# Design review: a minibinder against a TetR family regulator

The target is a putative TetR family transcriptional regulator from Pseudarthrobacter chlorophenolicus.

Target sequence: MPMSFISSTSRTAPSILTPLTPLLWQRTIPAVAERAGPSLATAYRYLLTLDELRRKFMLGVIDGLYESTKNLKSNGLELLEDTMAEWIKVVAEDGPAMVLVRSREGFLCRLQQGEPNVRAFEKVWGPPIRQLLDKAGIDWTQFPYAIGVFNAMFNSREIMDLKAVTGLNDEKLVTGCSRLYWAALQGLCDTND

Starting binder sequence: MSKEKKESLKLASDLLKHLQKKANKGNEIKAKEVKEIFDIIINADPDFKVIFDSFKSAEEEDDDDDEVLSPEYAEEFLLQIYMMIKVLKK

Co-folded model of the target and the binder:
């Protein structure tokens, strides 16, 4: 039986910080013969450096997506589709690495805090989403909710899973995801308040 | 970015692709194969040296470098290298 992920099965089930970068915990201690873990200071510096690597990686990915989408000339749903097409290309290349980038806090909390990666995400998706809000007659005070729903539905993990489970090609994924989001977004029109 | 750094990152990227293919075929990935790529990256740019030192320390507890990484560890290390190369090329 191959050894399972020790961080996932250990008695020290991860808390907030388990060296939840599973790498440190699993690499220093359970690379089996590497039982002499690093000093606490070294472990802390490792975790901070890994966090910075992941953060810089994600920002670079999202900035690249912005560069490929900033000059799109389409509008409304077509703009969402064109942006989604670029996103799906990014996920095809970087998805496995992107899913290693985890955050304890949810997307909306990070948006409120102005986290750089989330601000970059907003630069990409803000234009198509705001145009769709305008098309649906929905006030922009709803934008945080709209982009939060978008992220929940179509983050890199979800896109990878959809592709793997459905076998749909990229063109069909673009159309399907975009239409689904547009339908979901129109649900905000009917607030009852 | 210097010519030397650019050439080193290209070499690291090519070696990474080789190891990813090897892992995808179900072949074993040895710790020394990953260490070789880390060495190239750190010599080109030490930004993430602490990650390398942590890996190196674990490897030194093994008297030879022929330790085979579990498939899960191999995949995760190769994705870390992928991230490093992407960040450093920027």
């Amino acid at each position: 039986m191959p050894m399972s992920f020790i961080s996932s099965t250990s008695r020290t089930a991860p808390s907030i910080l388990t060296p939840l970068t599973p790498l440190l915990w699993q690499r220093t201690i359970p690379a089996v013969a590497e039982r002499a873990g690093p000093s606490l200071a070294t472990a802390y510096r490792y975790l901070l450096t890994l966090d910075e690597l992941r953060r810089k990686f994600m920002l670079g990915v999202i900035d690249g997506l912005y560069e490929s989408t900033k000059n799109l000339k389409s509008n409304g749903l077509e703009l969402l589709e064109d942006t989604m097409a670029e996103w799906i290309k990014v996920v095809a290349e970087d998805g496995p690495a992107m899913v290693l980038v985890r955050s304890r806090e949810g997307f909306l909390c990070r948006l409120q805090q102005g986290e750089p990666n989330v601000r970059a995400f907003e630069k990409v998706w803000g234009p198509p989403i705001r145009q769709l809000l305008d098309k649906a007659g929905i006030d922009w005070t709803q934008f945080p909710y709209a982009i939060g729903v978008f992220n929940a539905m179509f983050n890199s993990r979800e896109i990878m899973d959809l592709k793997a489970v459905t076998g749909l090609n990229d063109e069909k994924l673009v159309t399907g995801c975009s239409r689904l989001y547009w339908a979901a977004l129109q649900g905000l029109c009917d607030t009852n308040d | 970015m210097s010519k030397e750094k650019k050439e080193s990152l290209k070499l690291a990227s090519d070696l990474l692709k080789h190891l990813q293919k090897k892992a995808n075929k179900g072949n074993e990935i040895k710790a020394k194969e990953v260490k070789e790529i880390f060495d190239i990256i750190i010599n080109a740019d030490p930004d993430f040296k602490v990650i390398f030192d942590s890996f190196k320390s674990a490897e030194e507890e093994d008297d030879d470098d022929d330790e085979v990484l579990s498939p899960e560890y191999a995949e995760e290390f190769l994705l870390q290298i992928y991230m490093m190369i992407k960040v450093l090329k920027k």

All structures and binding outcomes here are computed, not measured.

## Helix 4 and neighbouring positions

Round 1 puts L79V+M83L into the binder's helix 4, and predicted binding is severely impaired. Beforehand, binder L79 rests on target P96, A97 and L100, and binder M83 on target L53, R54, F57, A97 and L100. The variant cannot be placed reliably. Branched replacements may fit this largely nonpolar surface poorly, but their effects cannot be separated.

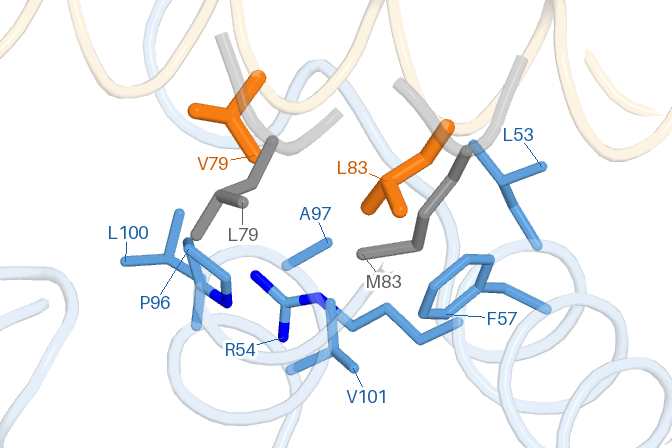
L79V+M83L near target L53, F57, P96, A97 and L100, with old side chains gray, new ones orange and target residues blue. These views use one predicted model apiece and draw its polar contacts as dashes; the discussion ignores those that don't recur across predictions.

In round 2, the Q80E form is predicted to perform better than the starting design. Binder Q80 only grazes target Y46, L50 and L53. In a shifted pose, E80 lies against target L50 and forms a salt bridge with R54, a charge pairing that plausibly explains the gain. Q80E is carried forward.

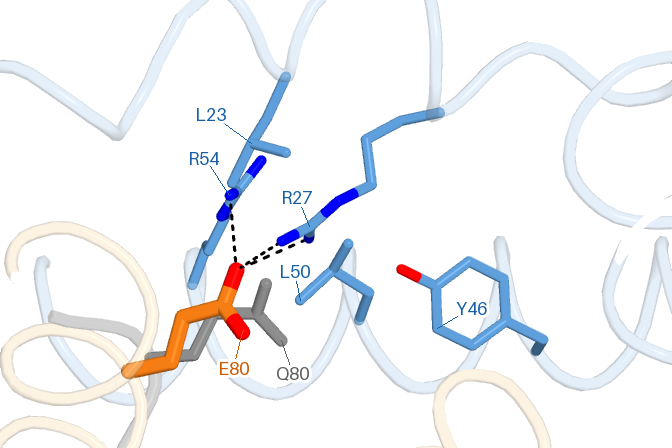
Q80E near target Y46, L50 and R54.

With E59M+V87A in round 3, the binder is expected to fall far short of the best design so far. Binder V87 contacts target L53, K56 and F57, whereas alanine scarcely reaches L53. That lost packing probably outweighs a new backbone hydrogen bond from binder M59 to target R35, though neither edit is tested alone.

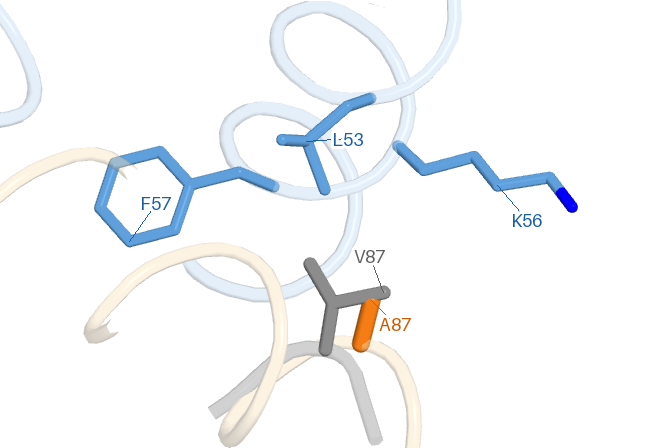
V87A near target L53, K56 and F57.

Under L79E+M84L in round 4, modelled binding is greatly impaired. Binder L79 had covered target P96, A97 and L100, and binder M84 had met target L53. No dependable pose emerges, so the cost of a negative charge on that nonpolar patch is only a possible explanation, and M84L may contribute.

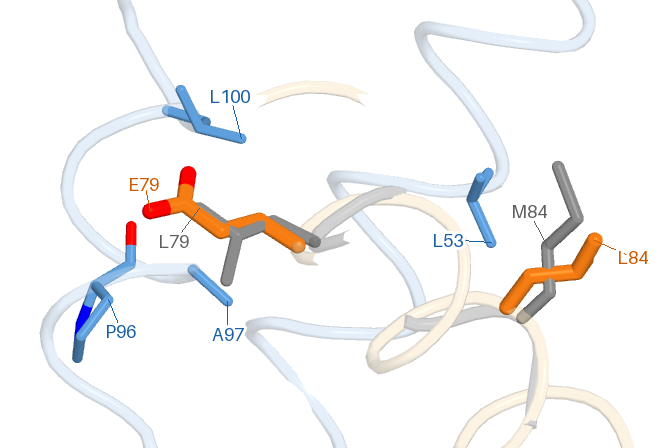
L79E+M84L laid onto the earlier pose, near target L53, P96, A97 and L100.

Round 5's S54M+M83F form is predicted to perform far worse than the best design so far. Binder M54 adds target V32 and A36 to the Y46 contact, while binder F83 trades target R54 and L100 for W25 and V101. Binder L79 loses target P96 and A97, and binder Y82 loses target F57, suggesting that the added bulk displaces useful packing.

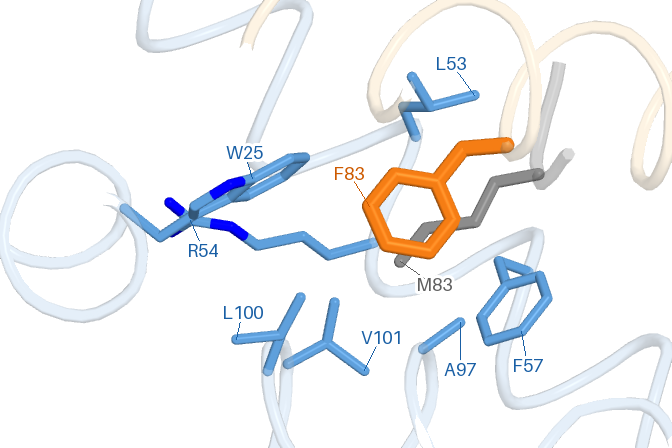
M83F near target W25, L53, F57, A97 and V101.

With Y82H+K90Q in round 6, the binder is expected to outbind the best design so far. Histidine keeps tyrosine's contacts with target F57 and A97 and its hydrogen bond to D94, and adds packing against E93. Binder Q90 brushes target K56, F57 and G60, where lysine had no stable contact. A smaller polar ring may suit this acidic edge, but the gain belongs to the pair, and both are kept.

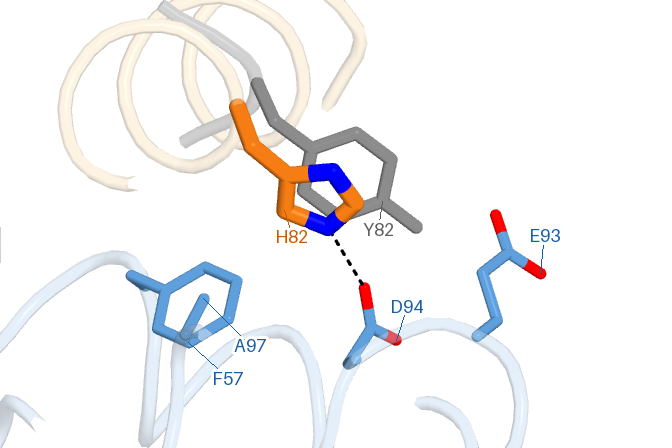
Y82H near target F57, E93, D94 and A97.

## Helix 1 and the contacts around target L53

Under N24K in round 7, predicted binding is preserved. Neither side chain at this helix 1 position makes lasting contact with the target, which probably explains why the charge matters little. The edit is not retained.

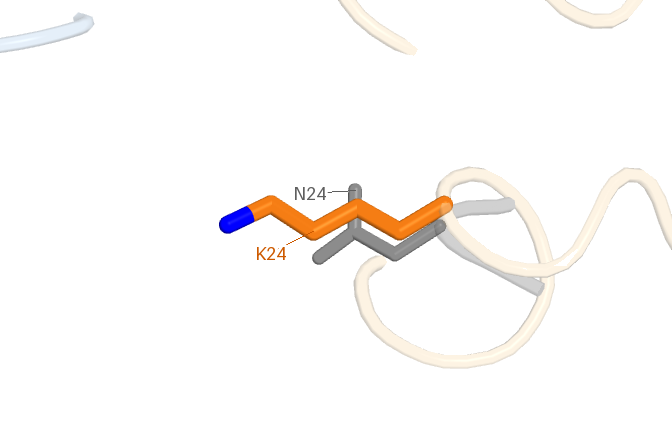
N24K with the old binder laid onto the new pose and no target residue close enough to draw.

In round 8, the M84L form performs worse in the prediction than the best design so far. Leucine keeps methionine's contact with target L53 and adds target L48, but the binder adopts a different pose. Flexible, unbranched methionine may fit the earlier arrangement better.

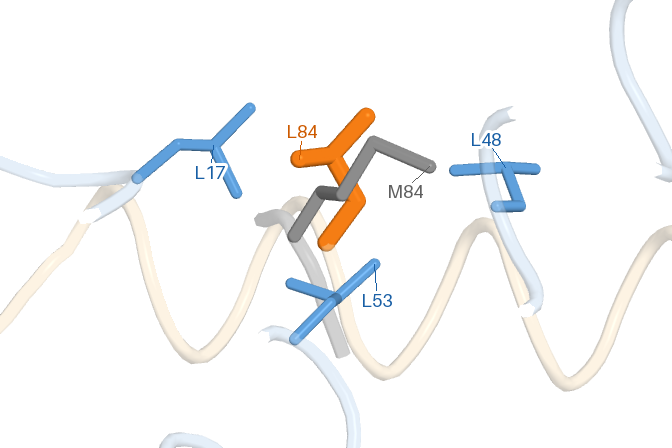
M84L near target L17, L48 and L53, with the old binder laid onto the new pose.

With F48Y+E59V in round 9, the binder is predicted to outbind the best design so far. In a binder loop, Y48 keeps phenylalanine's contact with target L53 and also reaches T49, while binder I51 gains target L50. Binder position 59 has no stable contact before or after. The extra packing suggests a role for tyrosine, without isolating it. Both edits are carried forward.

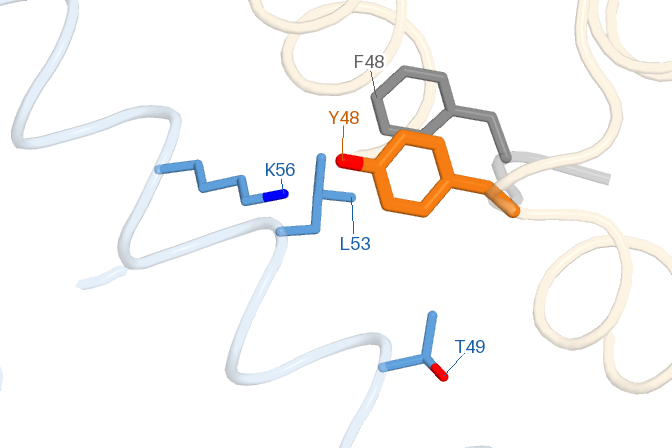
F48Y near target T49, L53 and K56.

## Helix 4 around position 79

Under E76Q+E80D in round 10, computed binding is about unchanged. Binder position 76 loses its salt bridge with target R27, and packing thins at binder I51 and M83. E80 by now only skims the target, as does D80, so its earlier salt bridge seems dispensable. The contacts do not explain why the losses are tolerated. Neither edit is kept.

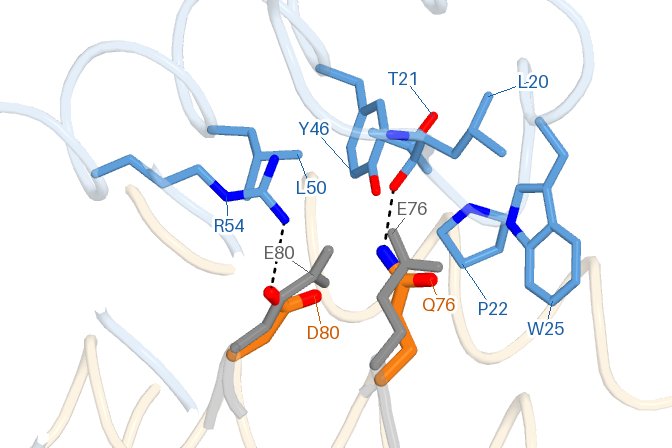
E76Q+E80D near target W25, Y46, L50 and R54.

Round 11's E60A+F77L form is predicted to perform worse than the best design so far. Neither original residue engages the target steadily. Now binder L77 and F55 meet target L24, F55 also meets target T28, and binder A58 and, faintly, A60 reach target R27. However, binder V50 loses target T49 and binder S54 loses target Y46, apparently an unfavorable trade.

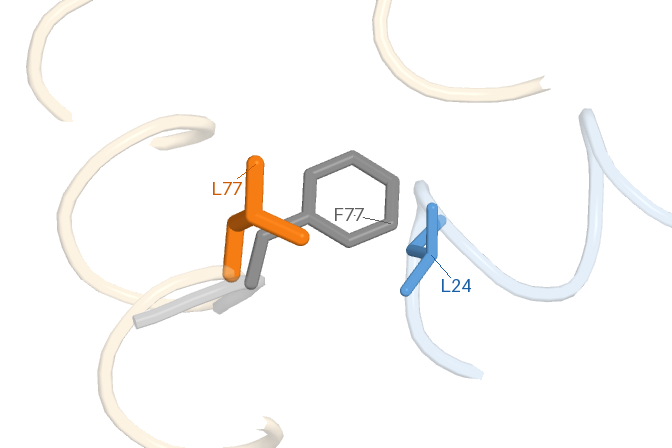
F77L near target L24, with the old binder laid onto the new pose.

With L79R in round 12, the binder is expected to match the best design so far. Arginine keeps target A97 and exchanges P96 and L100 for V99. Binder V50, H82 and M83 lose some packing, but binder S54 gains hydrogen bonds to target R35, which may compensate. Leucine stays.

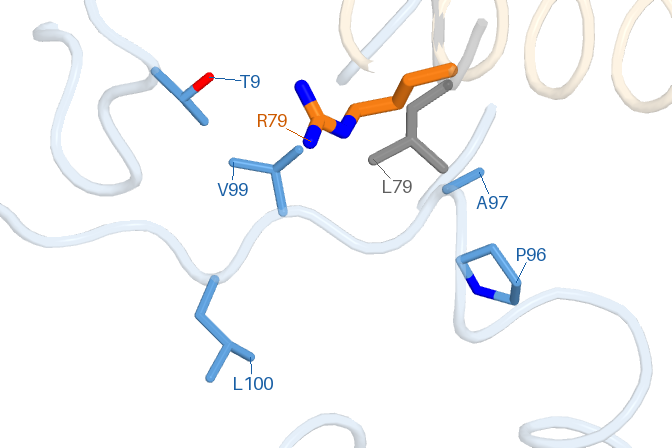
L79R near target P96, A97, V99 and L100.

Under L79K in round 13, predicted binding is impaired. Lysine retains target P96 and L100 but loses A97. Binder H82 leaves target F57, and binder M83 leaves target A97 and L100. Since arginine is tolerated, positive charge alone is an unlikely cause. Lost packing without the new R35 contacts fits better.

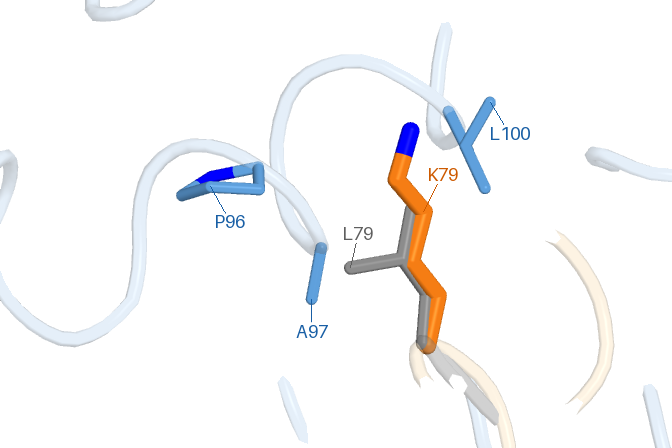
L79K near target P96, A97 and L100.

## Helices 3 and 4 and their periphery

In round 14, the V50A+V87L form is modelled as binding worse than the best design so far. Binder V50 sits against target Y46 and T49, which alanine hardly reaches. Binder L87 keeps target K56 and F57 but loses L53, and binder Y48 loses target T49. Either valine, or both, may supply a shape that its replacement lacks.

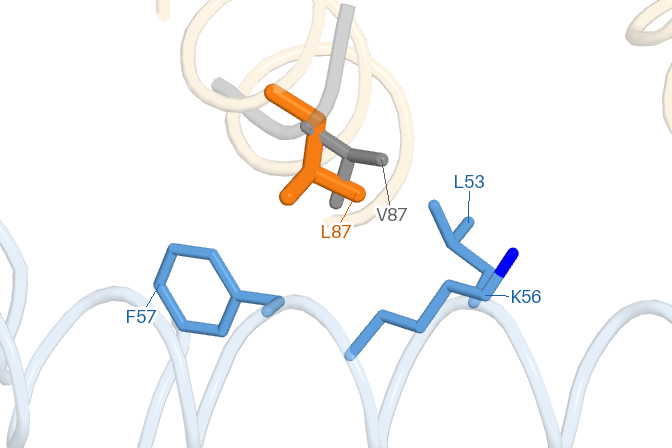
V87L near target L53, K56 and F57.

With L11K+A58M in round 15, the binder is predicted to match the best design so far. Neither position holds a contact before or after, consistent with the small effect, although binder I51 slips off target L50. The edits are not kept.

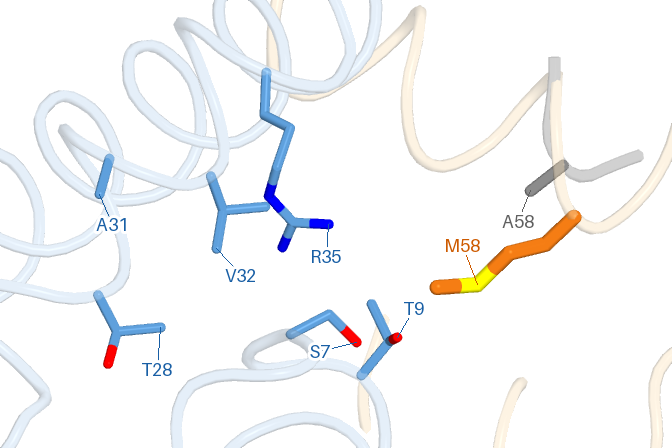
A58M near target T28, A31, V32 and R35.

Under Y73Q+M83W in round 16, computed binding is impaired. Binder position 73 stays disengaged. Tryptophan gains target V99 and a hydrogen bond to the A97 backbone, but gives up methionine's packing on A97, L100 and V101. Binder L79 also loses target P96 and L100. As with phenylalanine, a large ring may unsettle its neighbours, though this edit too is paired.

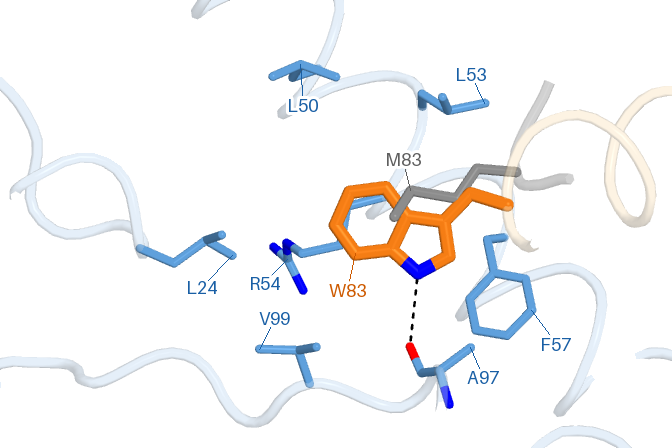
M83W near target L53, R54, F57, A97 and V99.

Round 17's S13A+Y73D form is predicted to perform far worse than the best design so far. Neither original residue has a stable target contact, and binder D73 merely grazes target L17. The pose shifts, separating binder Y48 and V50 from target T49 and binder I51 from target L50. These losses may matter, but contacts at the edited sites do not explain them.

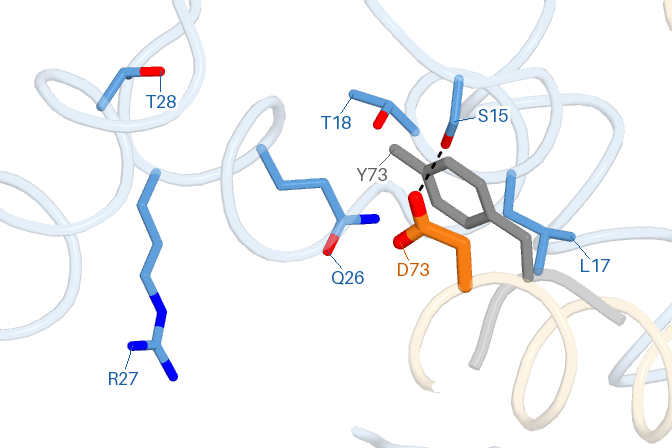
Y73D near target S15, L17, T18 and R27.

## The whole interface

The best design overall comes from round 9 and carries F48Y+E59V+Q80E+Y82H+K90Q. Its predicted binding is far better than the starting design's, and its interface is modelled with confidence.

Final binder sequence: MSKEKKESLKLASDLLKHLQKKANKGNEIKAKEVKEIFDIIINADPDYKVIFDSFKSAVEEDDDDDEVLSPEYAEEFLLEIHMMIKVLKQ

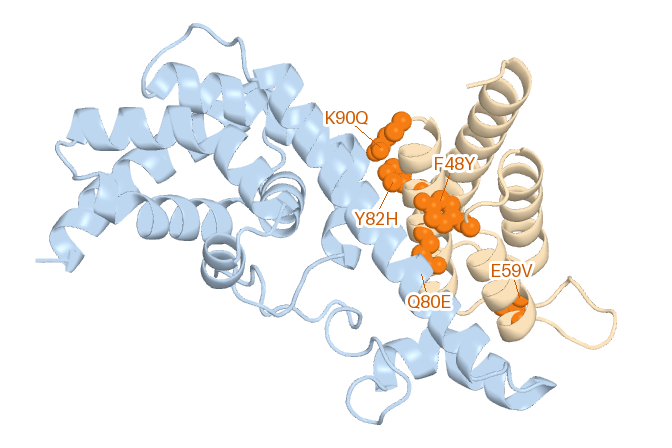
The final complex, with the target pale blue, the binder pale orange and side chains that differ from the start as orange spheres.

The predictions favor closely fitted nonpolar side chains on binder helix 4. M83 spans the target surface from L53 and F57 to L100 and V101, M84 meets target L53, and V87 covers target L53, K56 and F57. Leucine at binder position 79 suits target P96, A97 and L100, although arginine is tolerated. At the target's acidic edge, the favored design offers a hydrogen bond from binder H82 to target D94 and salt bridges from the unedited binder K86 to target E93 and D94.

Binder Y48, V50, I51 and S54 supply an aromatic ring and compact side chains across target Y46, T49, L50 and L53. Glutamate at binder position 80 is favored over glutamine, but neither its salt bridge nor that of binder E76 appears essential later.

The predictions argue against L79K and M84L individually. Paired edits also warn against leucine or large rings at binder position 83, valine or glutamate at 79, and resizing the valines at 50 and 87. New contacts are generally not favored when they displace the existing packing.